# Fitting a nanobody to a charged surface of helices and loops

How does a binder hold on to a surface where arginines and acidic side chains lie right beside alanines, leucines and prolines? Covering nonpolar groups releases water, but covering a charge is costly unless it finds a partner. That is the problem posed by our target, a tetracyclin repressor-like C-terminal domain-containing protein from Kribbella.

Here is the target: MTPDHPTDQNAVRNLDSPRQLADWAQTLVAHHKRQLASPAPSPRPAGIDDSSSASLHRTWDDLSAGFVSLQHKNLLVDGADPAVLATAFMAALQGGYLLSAIARHTGPLEIAVEMALRQVARSLTDEPPRPHDRSHR

And here is the starting nanobody: QVQLVESGGGLVQPGGRLRLSCAASGFTDDILKMQWYRQSPGTERELVAAIFSFVPLTDYGDSVKGRFTISRDNAKTTVYLEMNSLKPEDTATYYCSARVGRERYWGRGTQVTVSS

Predicted complex (target, then binder):
């Protein structure tokens, strides 16, 4: 799999930070922009429905694993559920792709990605300053 | 060596303006967000503003909403606090903070004094 391919799922299975998730999502936007810029762009190739379903399932599983990884690193608030976050993120991506296909440009996908990342940001823990860190250091 | 360096503090009249800067250097891990806190003598340190590194999202303390704006230089790890309509109650030491993973780093602070 090439670095620019949108199915490079290893990029999100073991996240060390939300930055890696954001960078991965931007590769999806960039790839989709190239698809739409072809001389005769089409919405989606016909006859790959089963392959598309398998690819979507893999992406969903990888996102779930990525959010579990963030949870294990104690980056998520106690009430955050990795499965819920992954499902919401996946739903945003699919809606963004659908609307971008209708609009024939990546604006809707870009909006969906930003919305999903805002939700992730709101799910991150905000550890308070330690008592000895309250000084002027 | 990680470092956060604040600048731009000073003395200003009520209703005046100041722009604070915080330059981050030496960080090898991703900075999750950068923040401004402030503290007056005898009070607890309070959040003034925050900006996330991976998404265009900002937060503000209730007492500064509409008057202060946090921003960043996308080409650098520098964060700004534009302070407008300053009040005597804004007098405090202002601290830059960077959140990296579960760790939090602080600058030395810069004094802002709003006085006639």
């Amino acid at each position: 799999m090439t670095p620019d391919h949108p199915t490079d799922q290893n990029a999100v299975r073991n996240l060390d930070s939300p930055r890696q998730l954001a960078d991965w999502a931007q590769t999806l936007v960039a790839h989709h922009k190239r698809q739409l810029a072809s001389p005769a762009p089409s919405p989606r190739p016909a006859g790959i429905d089963d392959s598309s379903s398998a690819s979507l399932h893999r992406t969903w599983d990888d996102l779930s694993a990525g959010f579990v990884s963030l949870q294990h690193k104690n980056l998520l608030v106690d009430g955050a559920d990795p499965a819920v976050l992954a499902t919401a993120f996946m739903a945003a991506l699919q809606g963004g792709y659908l609307l971008s296909a209708i609009a024939r440009h990546t604006g809707p996908l870009e909006i969906a990605v930003e919305m999903a990342l805002r939700q992730v940001a709101r799910s991150l823990t905000d550890e308070p300053p330690r008592p000895h860190d309250r000084s002027h250091r | 060596q990680v470092q956060l360096v604040e600048s731009g503090g000073g003395l200003v009249q009520p209703g005046g303006r100041l722009r604070l800067s915080c330059a981050a250097s030496g960080f090898t891990d991703d900075i999750l967000k950068m923040q401004w806190y402030r503290q007056s003598p005898g009070t607890e340190r309070e959040l003034v503003a925050a900006i996330f590194s991976f998404v265009p999202l900002t937060d503000y303390g209730d007492s500064v909403k509409g008057r202060f704006t946090i921003s960043r230089d996308n080409a650098k790890t520098t964060v700004y606090l534009e302070m407008n309509s300053l009040k005597p109650e804004d007098t405090a030491t202002y601290y830059c903070s960077a959140r990296v993973g579960r760790e939090r780093y602080w600058g030395r602070g810069t004094q802002v004094t709003v006085s006639s």

Every structure and every verdict on binding here comes from computation, with no experiment behind it. Residues are numbered sequentially along each chain, not by an antibody scheme. Each variant is made from, and compared with, the best design so far, which we call the template.

## Around target P18 and N74

We begin with L32D and F52G. In the template, the binder's L32, in CDR1, rests against target P18 and L124, while F52, in CDR2, covers target A121. The pair is predicted to be strongly deleterious, and the calculation finds no reliable binding pose. A charge beside nonpolar residues and the loss of an aromatic ring are both plausible causes, and we cannot separate them.

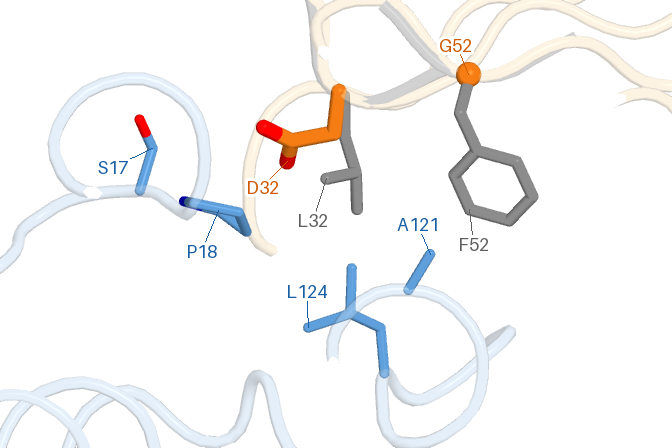
L32D and F52G laid onto the template's pose near target S17, P18, A121 and L124, with old side chains gray, new ones orange and target residues blue. Here and below, any dashes link polar atoms that lie close in one sampled model; only those that persist from model to model count as bonds in the text.

Now take R102I in CDR3, where the arginine leans on target N74. This mutation is predicted to be neutral, so the template stays. The isoleucine touches target N74 and L75; elsewhere, binder R45 reaches target P131 and binder R99 gains a hydrogen bond to target T125. The added contacts bring no net benefit, and the charge at position 102 appears dispensable.

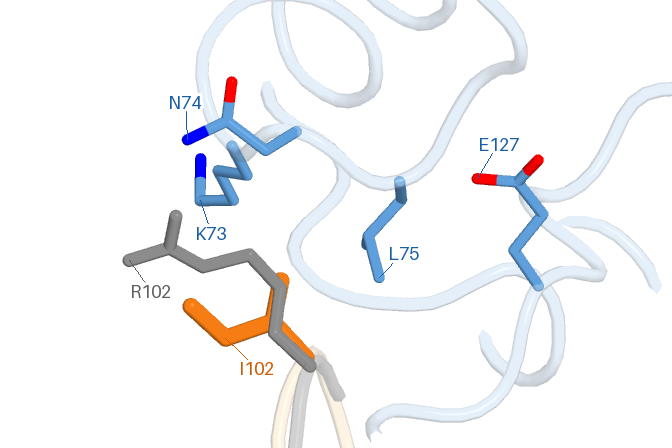
R102I beside target K73, N74, L75 and E127.

The next variant combines S53D with R102Y. Binder S53 has a backbone hydrogen bond with target R19, and R102 again starts against target N74. The calculation disfavors the combination. D53 forms a salt bridge with R19, and Y102 lies against target K73. An exposed salt bridge may not repay the cost of shedding water, although the tyrosine could equally be responsible.

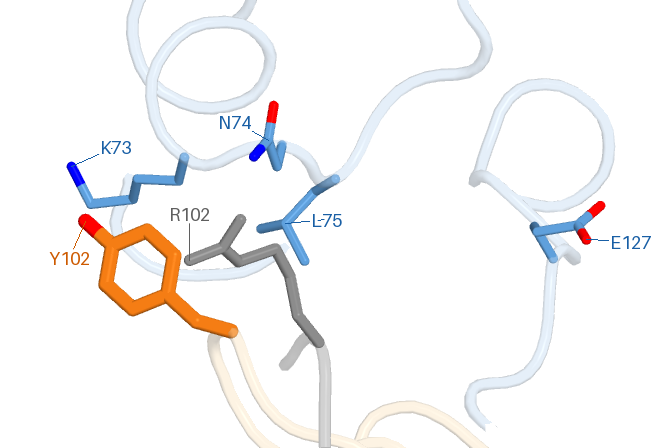
R102Y with target K73, N74, L75 and E127.

## Nonpolar contacts and the neighboring salt bridges

Consider S53W, F54E and V55T together. Next to S53 and its bond with target R19, binder F54 nestles among target P18, R19, A22, A121 and L124, and V55 meets target L117 and R118. By the score, this variant is far inferior, and its placement on the target is uncertain. Putting a carboxylate into the ring's largely nonpolar niche is a likely cost, but that mutation is not tested alone.

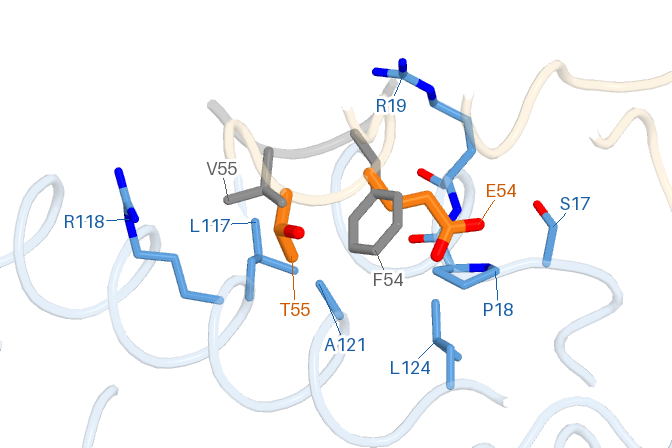
F54E and V55T superimposed on the template's pose, with target P18, R19, L117, R118, A121 and L124.

In CDR1, we have D30T with L32M. Binder D30 hydrogen-bonds to target S17 and touches R19, while L32 contacts target P18 and L124. These mutations are predicted to be deleterious. T30 keeps no stable contact, whereas M32 retains the leucine's partners and adds target L75. Perhaps the lost hydrogen bond matters, or perhaps the flexible methionine costs more to hold in place.

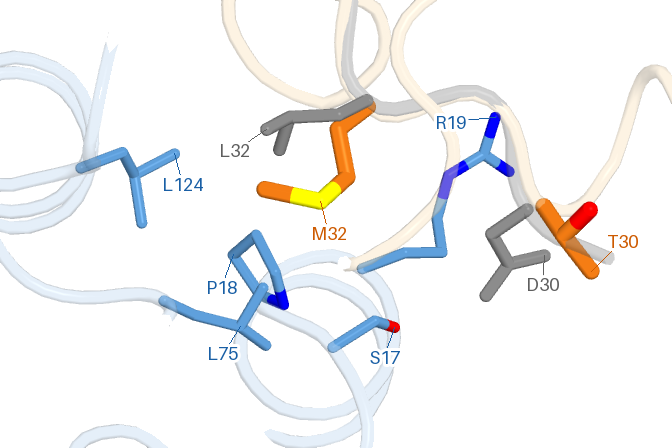
D30T and L32M near target S17, P18, R19, L75 and L124.

What about K33I, F52K and R102H, one in each CDR? Binder K33 forms a salt bridge with target D126, and F52 and R102 sit against target A121 and N74, respectively. The set is heavily disfavored by the calculation, which settles on no dependable arrangement. Removing an ion pair while placing a charge beside an alanine could explain that, though the individual effects are unknown.

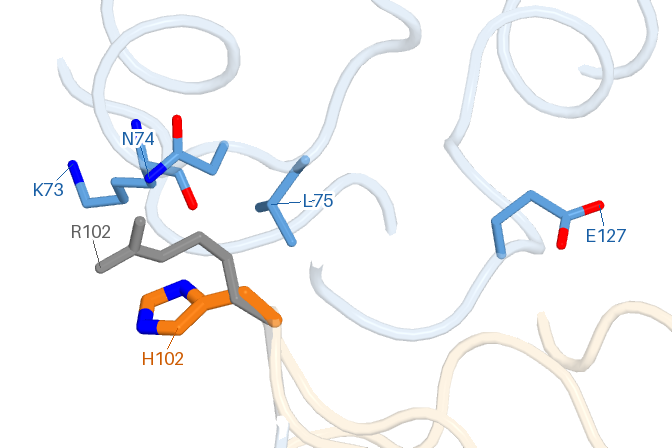
R102H alongside target K73, N74, L75 and E127.

Next come Q35T, D59S and R104K. Binder Q35 only grazes target D126, but D59 makes a salt bridge with target R122, and R104 makes one with D126. The variant is inferior by the score. T35 and S59 have no lasting contacts, and K104 hydrogen-bonds to the backbone of D126. The pose shifts, and binder W106 leaves target P129. The lost salt bridges may have helped set the nanobody's orientation.

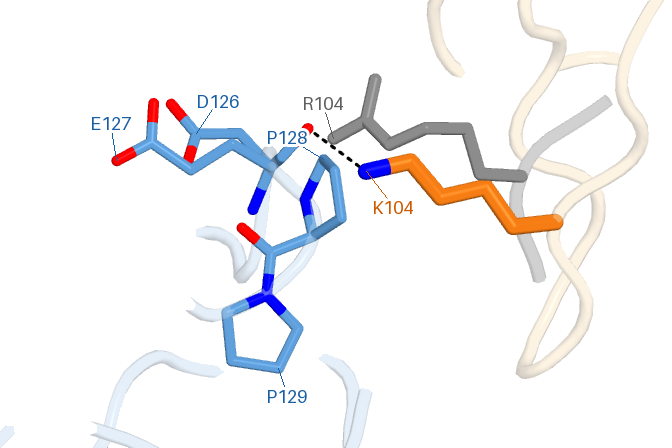
R104K beside target D126, E127, P128 and P129.

## CDR2 along the target helix

P56T replaces a binder proline that touches target E114 and has a backbone hydrogen bond with target R118. The prediction is neutral, and the starting design remains our template. T56 keeps the bond with R118 and adds backbone and side-chain hydrogen bonding with E114, which binder V55 now also touches. Threonine offers donors that proline lacks, but their value may be offset by desolvation or a looser loop.

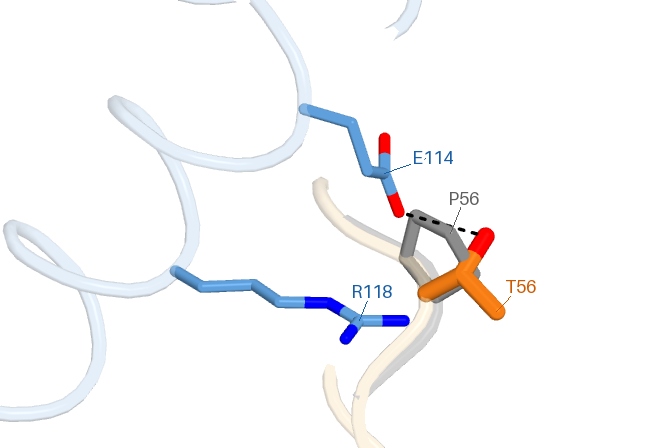
P56T with target E114 and R118.

Now we combine F52W, F54H and R104K. The binder's F52 covers target A121, F54 fills the niche between the target's helices, and R104 pairs with target D126. The predicted effect is severely deleterious, with no trustworthy pose. These mutations look conservative, yet tryptophan is bulkier than phenylalanine, histidine is more polar, and lysine has fewer ways to hydrogen-bond than arginine. Any of those differences might spoil the fit.

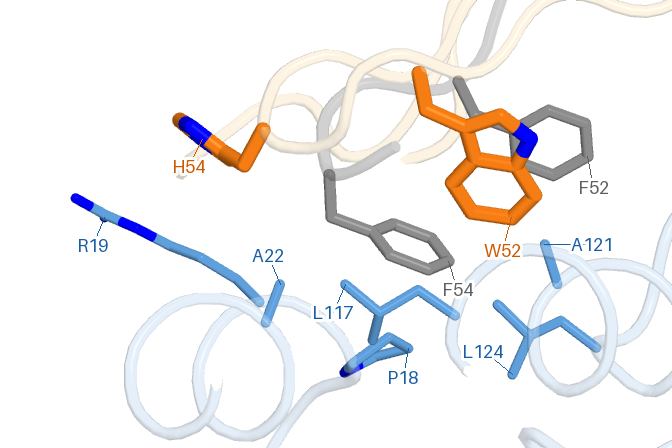
F52W and F54H among target P18, R19, A22, L117, A121 and L124.

S53D returns, this time with V55E. The serine's partner is target R19, and the valine lies along target L117 and R118. The calculation strongly disfavors this variant and cannot place it with confidence. Nearby arginines might seem to invite acids, but a glutamate at binder position 55 would also face the target's nonpolar L117 and acidic E114, which may be the difficulty.

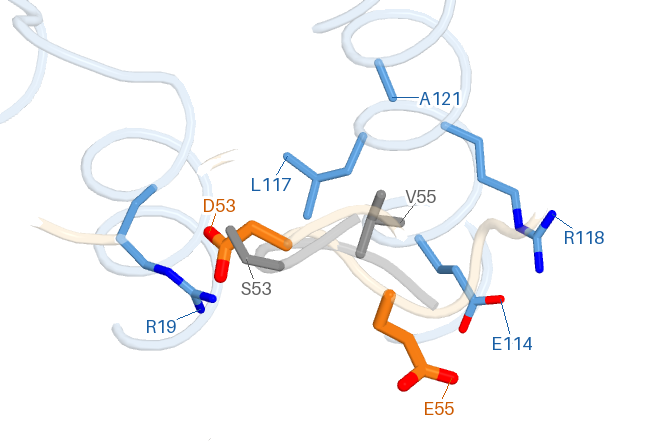
S53D and V55E overlaid on the template's pose, near target R19, E114, L117, R118 and A121.

Then there is D30N with L57R. Binder D30 engages target S17 and R19, and L57 rests on target R122. This pair proves far inferior by the score, and no convincing complex emerges. Both mutations make the binder more positive near target arginines, so unfavorable electrostatics is a reasonable guess.

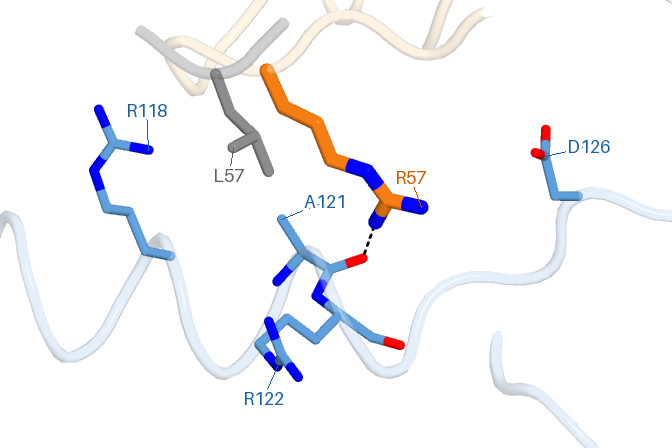
L57R near target R118, A121, R122 and D126.

## CDR2, CDR3 and the target's acidic loop

Let us look at F52Y, P56T and R104Y. In the template, F52 contacts target A121, P56 contacts target E114 and R118, and R104 has its salt bridge with target D126. The combination is predicted to be beneficial, and it becomes the new template.

Y52 stays on A121, T56 hydrogen-bonds with E114 and R118, and Y104 trades the salt bridge for packing against target E127 and P128. Binder V55 also reaches E114, and binder R99 gains a hydrogen bond to target T125. Since P56T alone is neutral, the gain probably involves one or both tyrosines, possibly in concert with the threonine. Aromatic rings often sit well against proline, which could suit Y104.

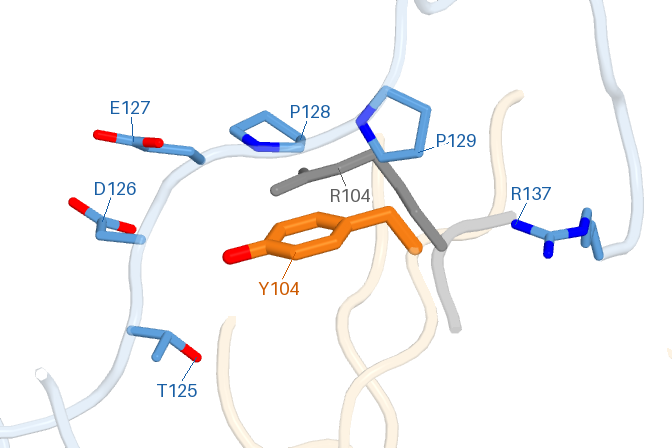
R104Y with target T125, D126, E127, P128 and P129.

On this template we revisit R102I, with the arginine now touching target N74 and L75. The score is essentially unchanged, and the mutation is not kept. Isoleucine contacts only N74, again suggesting that a hydrocarbon side chain can stand in for arginine here.

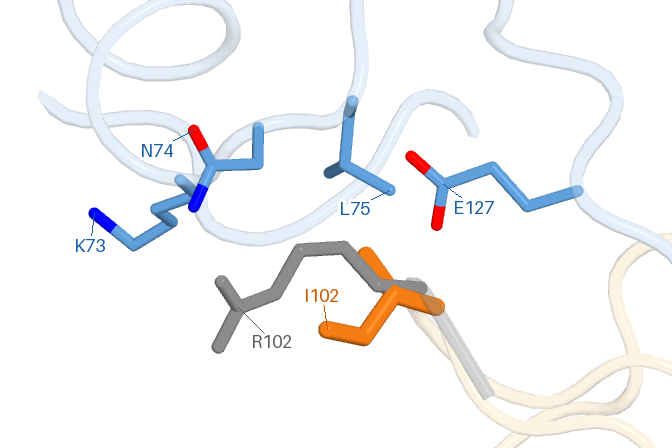
R102I near target K73, N74, L75 and E127.

## The rim at target P18, R19 and N74

L32I moves a branch point in a binder side chain that, in the current template, contacts target P18. The calculation favors it, and I32 is carried forward. The isoleucine touches the same proline, while binder S53 loses its hydrogen bond with target R19. The contacts do not explain the gain, though branching nearer the backbone may suit the loop's shape.

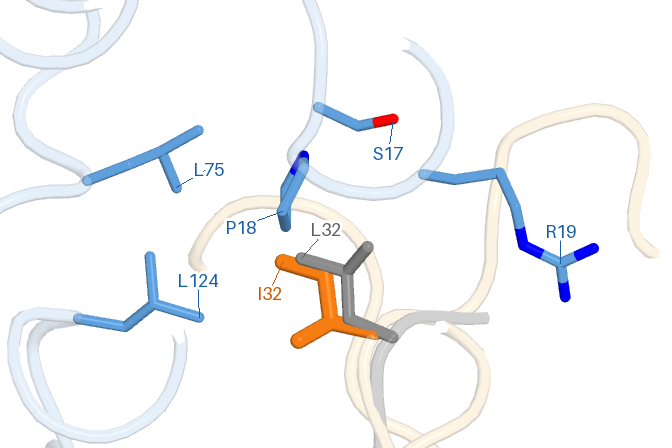
L32I among target S17, P18, R19, L75 and L124.

At the same position, I32E puts an acid where the isoleucine meets target P18. This is predicted to be strongly deleterious, so I32 stays. E32 hydrogen-bonds to target S17 and touches P18 and R19, while binder D30 exchanges its bond to S17 for a salt bridge with R19. Farther away, binder Y37 slides from target P129 to P128, binder Y104 gains contact with P128, and binder R102 loses target N74. Despite the new contacts, partly burying a charge at this nonpolar spot probably costs too much.

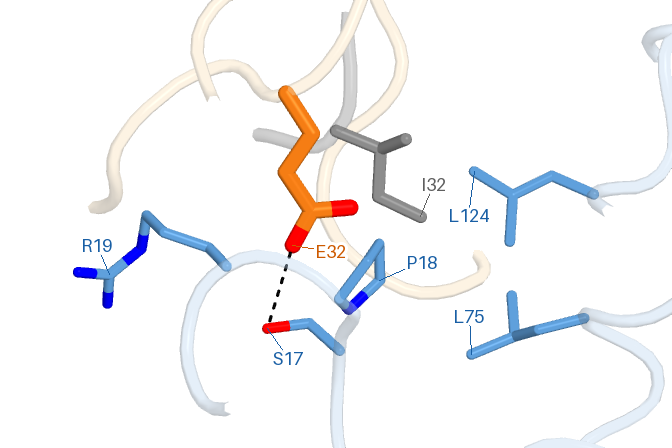
I32E with target S17, P18, R19, L75 and L124.

Now pair S53M with R102I. In this template S53 only brushes target R19, while R102 lies against target N74, hydrogen-bonds to its backbone and forms a salt bridge with target E127. The variant is superior by the score, and both mutations are kept. M53 still makes only glancing contact with R19, and I102 simply rests on N74, so the contacts offer no clear explanation. The neutral results for R102I point toward a role for methionine, but they come from other templates, and S53M is never tested alone.

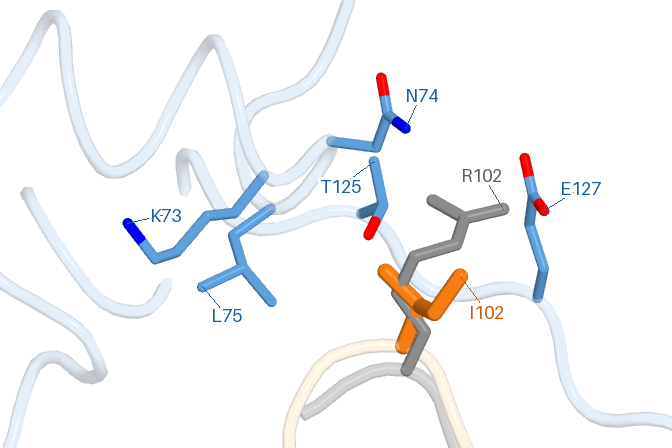
R102I beside target K73, N74, L75, T125 and E127.

## The whole interface

That variant is the best overall, and by the score it is far superior to the starting design, with a confidently modelled interface. It carries L32I, F52Y, S53M, P56T, R102I and R104Y.

Here is its sequence: QVQLVESGGGLVQPGGRLRLSCAASGFTDDIIKMQWYRQSPGTERELVAAIYMFVTLTDYGDSVKGRFTISRDNAKTTVYLEMNSLKPEDTATYYCSARVGIEYYWGRGTQVTVSS

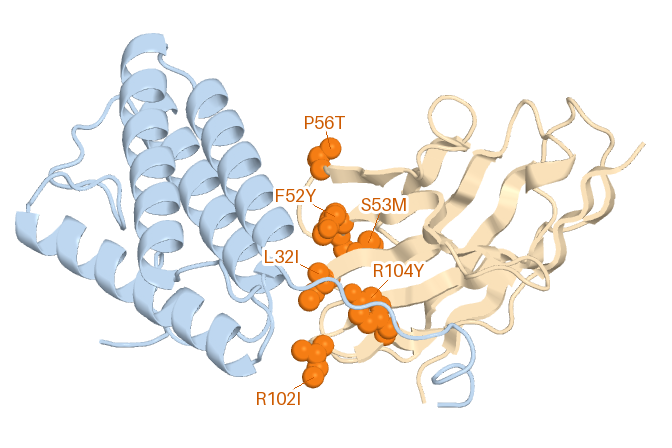
The whole final complex, with the target pale blue, the binder pale orange and side chains that differ from the start shown as orange spheres.

So what does this target want from a binder? The predictions favor a nonpolar center: F54 in the niche lined by target P18, A22, L117, A121 and L124, an aromatic Y52 over A121, and a branched aliphatic I32 against P18. Binder V55 and L57 lie along the target helix, where T56 supplies hydrogen bonds.

Around that center, the favored design keeps matched polar partners: binder D30 with target S17, K33 with target D126, D59 with target R122, and R99 with target T125. The binder's aromatic Y104 and W106 cover the loop around target P129, and position 102 appears to need no charge.

The clearest thing to avoid is an acid at binder position 32. Variants that put charges at 52, 54, 55 or 57, or remove the salt bridges of K33 or D59, are also disfavored, although that evidence comes from combined mutations. Even on this highly charged target, the predictions favor keeping the center uncharged, and an extra salt bridge is no assurance of better predicted binding.